The target is a TIR domain-containing protein from metagenomes, possibly one domain of a longer chain: MNLSEGPIDIELLKRKMAGAHSLLIMLSNEYIEGMKDPEDEYHLGLNVQIQQAAKGEQDVYLLIRRPIEKDNFSLVMDMLAGSRLKTIVFFDPEDKEDTEMATRIIRFAMASWA

The starting binder is a nanobody of 124 residues: QVQLVESGGGLVQAGDSLRVSCAGSGFTFSTYMLGWFRQAPGKEREFVASIAPDGETYYADSVRGRFTISRDNAESMMYLQMNSLKPEDTAVYYCAAFVLLASTRYVKPYNGYWGQGTQVTVSS

The site combines a helix, running through Lys70, Phe73, Ser74, Met77 and Asp78, with a loop and the strand that follows it. The binder's framework and CDR2 lie along the helix: Phe47 rests on Ser74, Met77 and Asp78, Tyr58 covers Lys70 and Phe73, and Glu56 and Arg64 form salt bridges to Lys70 and Asp71. CDR1's Met33 touches the target's Phe73 and Phe90. In CDR3, Phe98 sits against the target's Leu85 and Ile88, and Val99 hydrogen-bonds to Lys86, backbone to backbone. Numbering is sequential along each chain rather than by an antibody scheme, and all substitutions are in the binder. Every structure and binding effect here is a computed prediction, not an experimental measurement.

The first mutant, Y58I/Y110W, underperforms the starting design in silico. Tyr58 lay across the target's Lys70 and Phe73, whereas Tyr110 had no consistent contact. The mutant cannot be placed reliably, so either the missing ring in CDR2 or the larger one in CDR3 could be responsible.

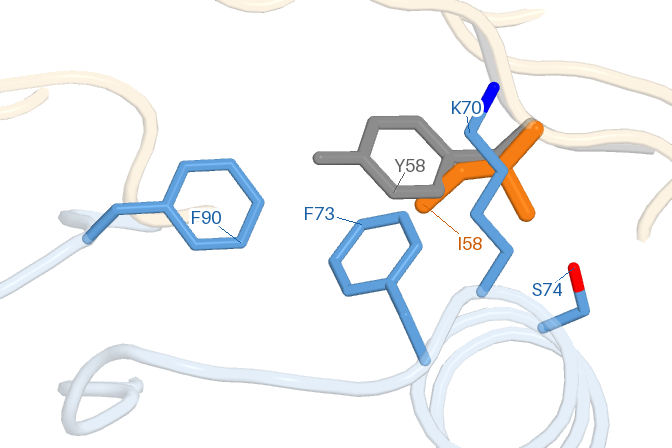
Y58I overlaid on the earlier pose near Lys70, Phe73, Ser74 and Phe90, with the old side chain gray, the new one orange and target residues blue. In every panel, a dashed line is a polar contact in that particular model; some don't hold up in repeat predictions, and the text doesn't count them.

A97I/P109L gives a predicted loss. Neither original CDR3 residue touched the target consistently, and the mutant has no dependable pose. The added bulk may disturb the loop's conformation, but the contacts offer no explanation.

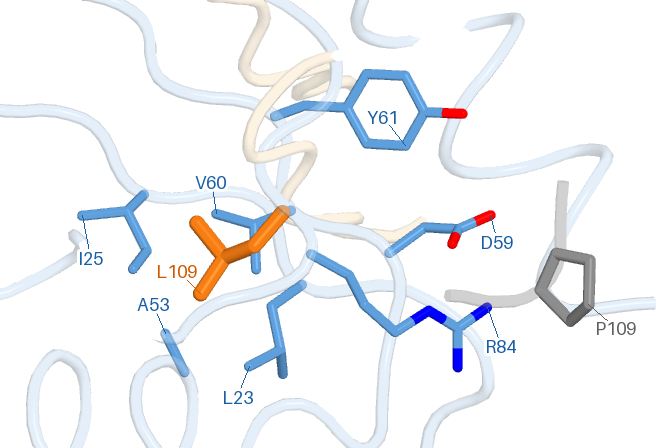
P109L overlaid on the earlier pose, near the target's Leu23, Ile25, Val60 and Tyr61.

With F98T/V99S, predicted binding is reduced and the pose becomes uncertain. Small polar residues replace both the ring that covered the target's Leu85 and Ile88 and the valine whose backbone bonded to Lys86. Lost hydrophobic burial is a plausible cause, though the substitutions cannot be judged separately.

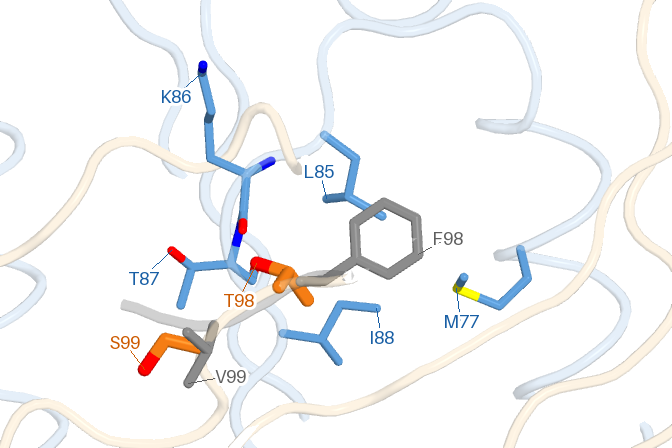
F98T/V99S overlaid on the earlier pose, beside the target's Met77 and Leu85 through Ile88.

V99L/L100V brings a predicted gain and becomes the running best. Residue 99 keeps its backbone bond to the target's Lys86 and now bonds to Ile88 too, while Val100 grazes Ile88 where leucine had no regular contact. Elsewhere, Met33 reaches the target's Ile88, Phe98 its Met77 and Tyr110 its Tyr61. Together the substitutions seem to seat CDR3 more fully along the target strand, as in a β-sheet.

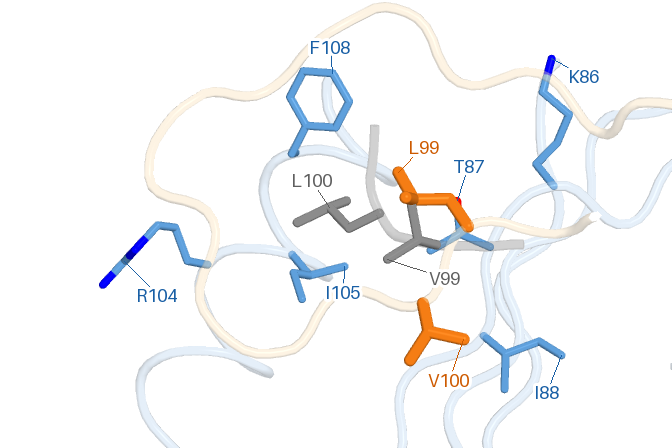
V99L/L100V with the target's Lys86, Thr87, Ile88, Ile105 and Phe108.

Predicted binding is essentially unchanged by L99M/L101M. The backbone bonds persist, and Met99 adds packing on the target's Thr87. At binder position 101, methionine keeps leucine's contacts with Thr87 and Ile105 and extends to the target's Val89 and Met101. The binder's Thr104 gains a hydrogen bond to the target's Arg104, but Tyr110 leaves Tyr61. These changes may offset one another, and the leucines stay.

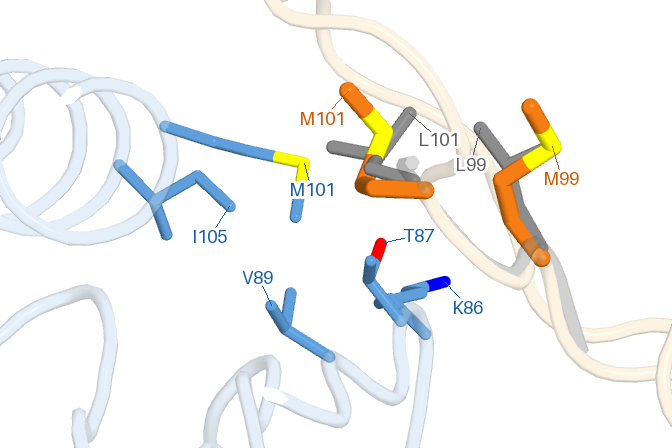
L99M/L101M among the target's Lys86, Thr87, Val89, Met101 and Ile105.

F98W causes a large predicted loss. Phenylalanine fitted among the target's Met77, Leu85 and Ile88, and with tryptophan no reliable complex emerges. The indole is probably too large for this hydrophobic recess between helix and strand.

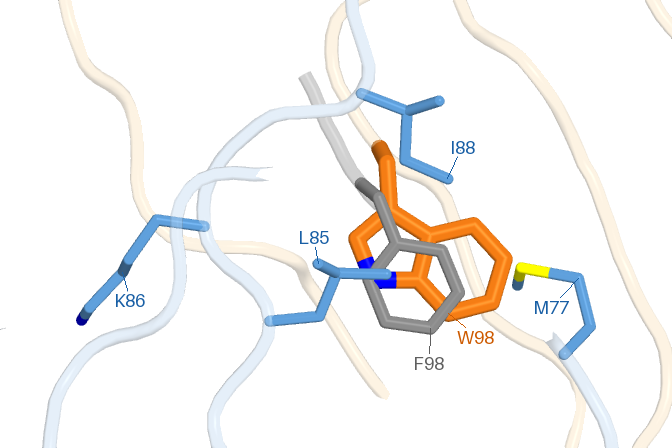
F98W beside the target's Met77, Leu85, Lys86 and Ile88.

L99T outperforms the running best in silico and takes its place. Threonine preserves the backbone bonds to the target's Lys86 and Ile88 and adds packing on Thr87. Methionine made that contact too, so it may not be the whole story. A short, β-branched side chain favors an extended backbone, and a hydroxyl may suit the polar surroundings of Lys86 and Thr87.

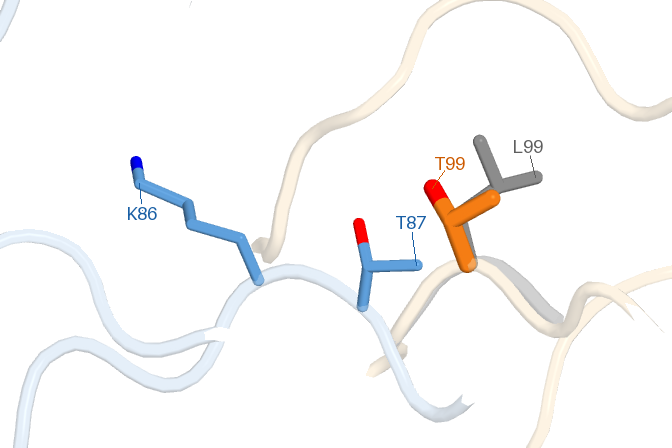
L99T beside the target's Lys86 and Thr87, with the previous binder overlaid on the new pose.

A52F produces a predicted loss. Alanine made no regular contact, while the new CDR2 ring lies against the target's Phe73 and Phe90. The binder's Met33, however, loses Phe90, which suggests that the ring competes for surface that is already well covered.

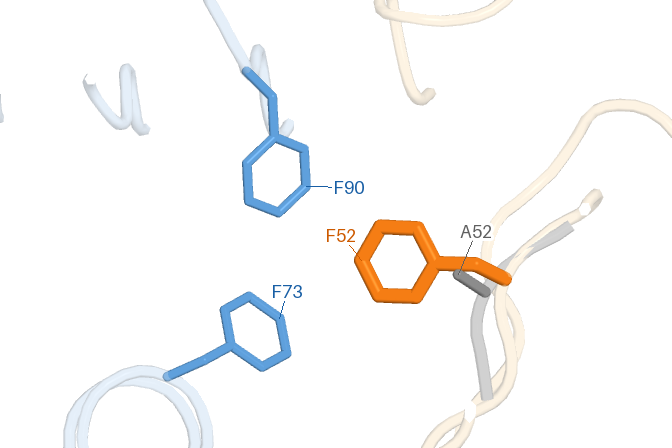
A52F next to the target's Phe73 and Phe90.

Y58D/F98W underperforms badly in silico, with no trustworthy pose. It strips Tyr58's ring from the target's Lys70 and Phe73 and puts tryptophan back at the site formed by Met77, Leu85 and Ile88. Since F98W alone gave a large predicted loss, this says little about the aspartate.

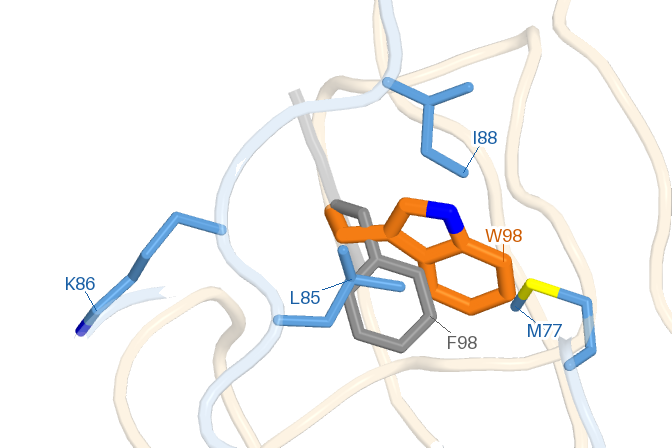
F98W overlaid on the earlier pose, with the target's Met77, Leu85, Lys86 and Ile88.

For Y58Q/L101K, predicted binding is sharply reduced, and the binder again cannot be placed with confidence. Besides removing the tyrosine's packing, it replaces a leucine that nestled among the target's Thr87, Val89, Met101 and Ile105 and bonded through its backbone to Ile88 and Phe90. Burying a charge there should be costly, although the glutamine may contribute as well.

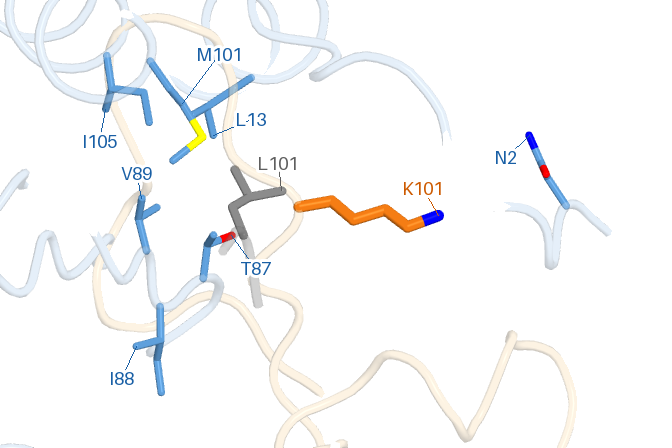
L101K overlaid on the earlier pose, among the target's Thr87, Val89, Met101 and Ile105.

A102L/T104K improves predicted binding and is carried forward. Ala102 only brushed the target's Arg66 and Phe90, whereas leucine rests firmly on the Phe90 ring. Lys104 keeps threonine's contact with the target's Glu97 and adds a salt bridge to Asp95, and the binder's Val100 settles onto Ile88. Both the hydrophobic cover and the charge pairing make chemical sense, but this mutant cannot apportion the credit.

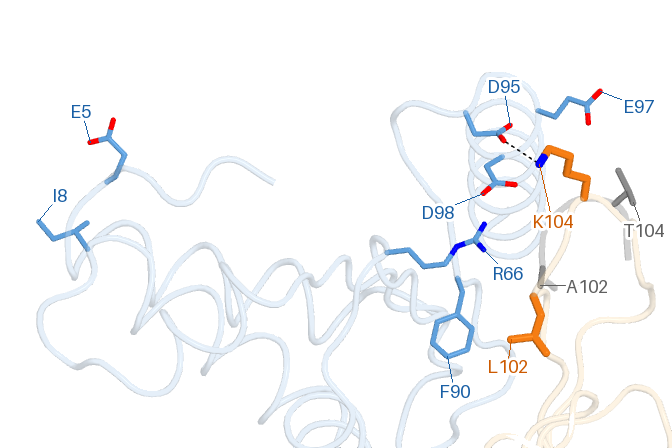
A102L/T104K near the target's Arg66, Phe90, Asp95 and Glu97.

A52F, repeated on this new background, again underperforms in silico. The ring reaches the target's Phe73 and Phe90 as before, and Met33 once more loses Phe90. This time Phe98 also loses the target's Met77, strengthening the inference that bulk at 52 disturbs neighboring contacts.

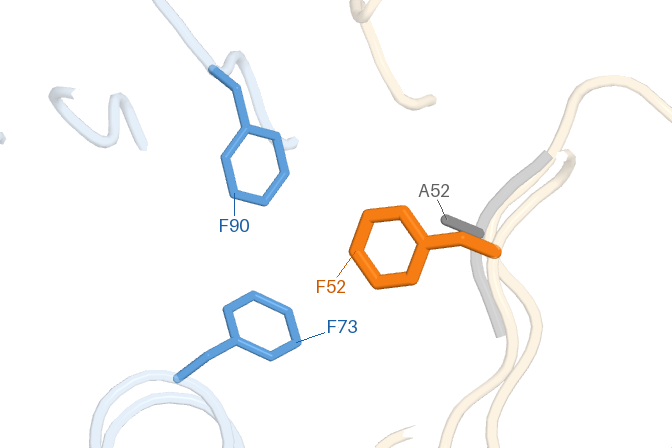
A52F on the updated binder, beside the target's Phe73 and Phe90.

A large predicted loss follows from T99V/L102A, which restores the starting residue at both positions. Valine retains the target's Thr87 and the backbone bond to Ile88 but drops the bond to Lys86, which instead hydrogen-bonds to the binder's Asn111. Alanine gives up the close packing on Phe90, and Val100 comes away from Ile88. CDR3 appears to loosen along the strand, though neither reversion is isolated.

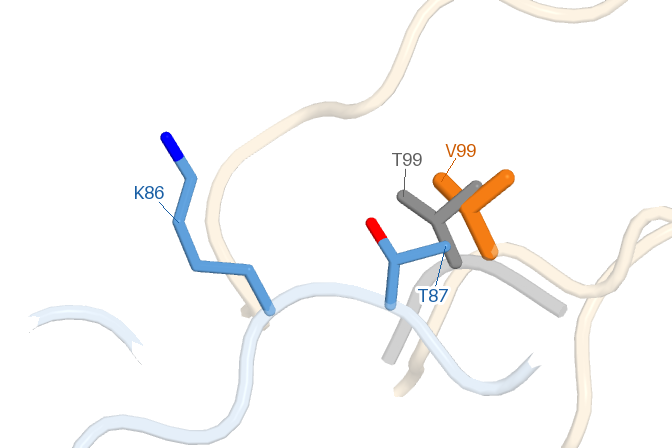
T99V beside the target's Lys86 and Thr87.

F98L markedly reduces predicted binding. In the running best, the ring bridges the target's Met77 and Leu85; leucine touches Leu85, Lys86 and Ile88 but misses Met77. Taken with tryptophan, this suggests that the recess needs the particular size and flat shape of phenylalanine, beyond hydrophobicity alone.

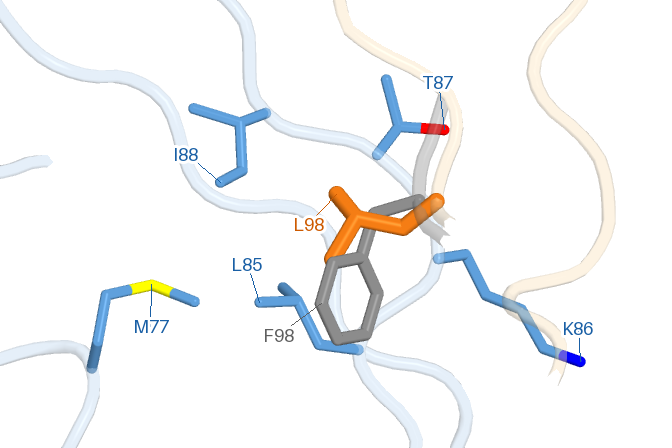
F98L with the target's Met77 and Leu85 through Ile88.

K104R makes no appreciable difference in silico, so lysine is kept. The salt bridge moves from the target's Asp95 to Glu97, and Phe98 regains contact with Ile88. This acidic patch seems to accommodate either positive side chain about equally well.

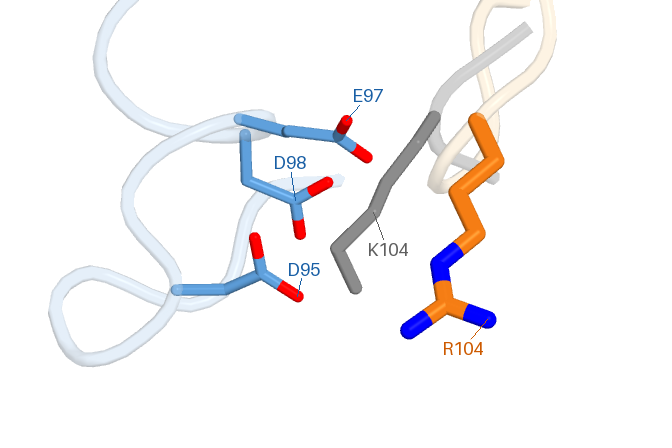
K104R near the target's Asp95, Glu97 and Asp98.

K104G/P109G yields a predicted gain and becomes the running best. Gly104 surrenders the salt bridge to Asp95 and only skims the target's Glu97, Asp98 and Met101. Position 109 has no consistent contact before or after, while Phe98 picks up Ile88. The contacts explain little here. The glycines may let CDR3 adopt a less strained conformation, and the salt bridge appears dispensable, at least in this combination.

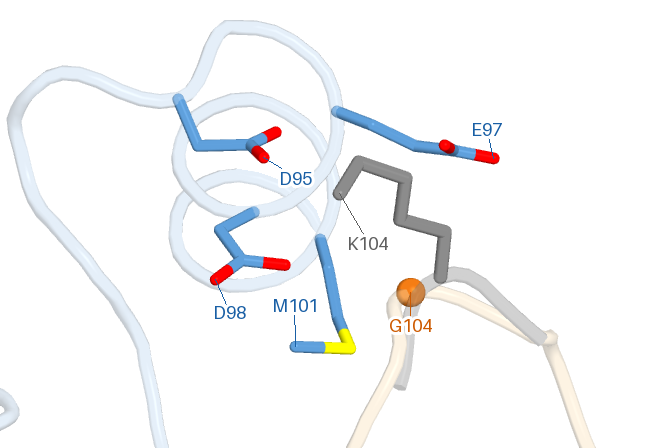
K104G near the target's Asp95, Glu97, Asp98 and Met101.

N111V results in a large predicted loss. Asparagine and valine both make only glancing contact with the target's Lys86 and Thr87, so the interface does not account for it. Asparagine may support a turn in CDR3 that a β-branched residue cannot.

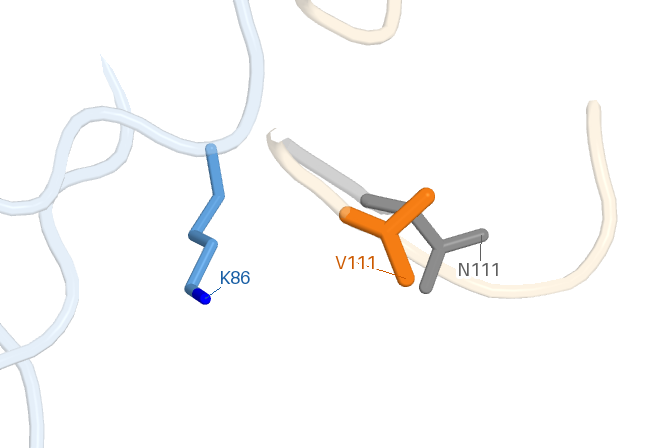
N111V beside the target's Lys86.

With Y58I/Y59H, predicted binding is reduced. Isoleucine still touches the target's Lys70 and Phe73 and adds Ser74, but His59 loses the backbone hydrogen bond that Tyr59 made to Ser74. The framework's Arg45 also loses its bond to the backbone of the target's Ala81. The pair may shift the binder slightly along the helix.

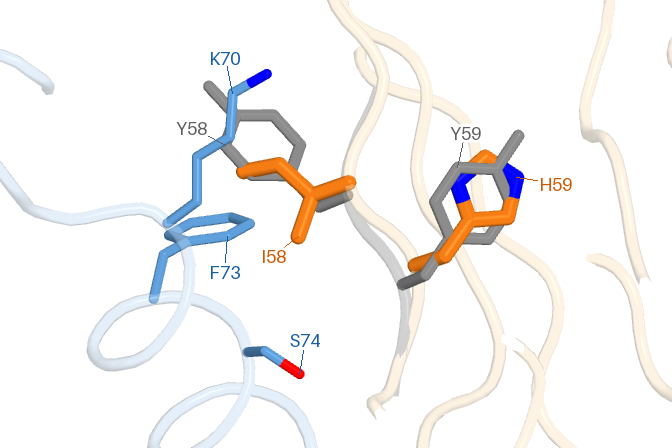
Y58I/Y59H against the target's Lys70, Phe73 and Ser74.

The best design overall is therefore the one reached with K104G/P109G. It differs from the start by V99T/L100V/A102L/T104G/P109G, all in CDR3, and shows a large predicted gain with a confidently modelled interface.

Its sequence is: QVQLVESGGGLVQAGDSLRVSCAGSGFTFSTYMLGWFRQAPGKEREFVASIAPDGETYYADSVRGRFTISRDNAESMMYLQMNSLKPEDTAVYYCAAFTVLLSGRYVKGYNGYWGQGTQVTVSS

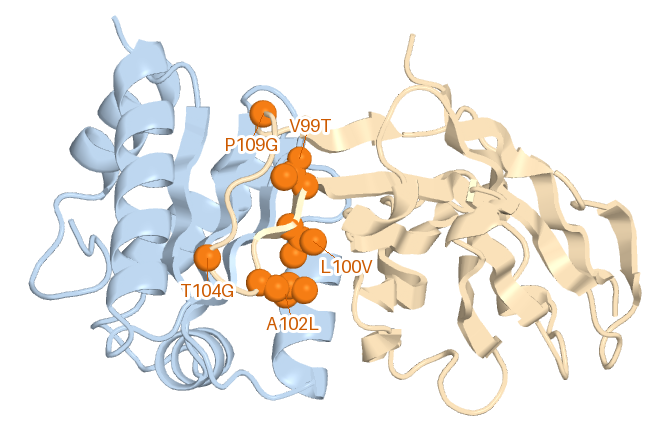
The final complex, with the target pale blue, the binder pale orange and the side chains that differ from the start as orange spheres.

For this target, the predictions favor a CDR3 that pairs backbone to backbone with the strand at Lys86, Ile88 and Phe90. Binder position 98 wants phenylalanine against the target's Met77, Leu85 and Ile88, and position 99 does best with threonine beside Thr87. Aliphatic residues follow: Val100 on the target's Ile88 and Phe90, Leu101 on its Val89 and Met101, with methionine apparently tolerated, and Leu102 on Phe90. Glycines at 104 and 109 are favored as a pair, and in that design Tyr110 lies against the target's Tyr61, Thr87, Ile105 and Phe108. Along the helix, the favored designs retain Met33, Phe47, Tyr58 and Tyr59, together with the salt bridges from Glu56 and Arg64.

The clearest things to avoid are tryptophan or leucine at 98, phenylalanine at 52 and valine at 111, each a predicted loss on its own. Lysine at 101 and replacements for Tyr58 also look unfavorable, although they appear only alongside other substitutions. Extra contacts are no guarantee of a predicted gain, especially when they displace packing that is already in place.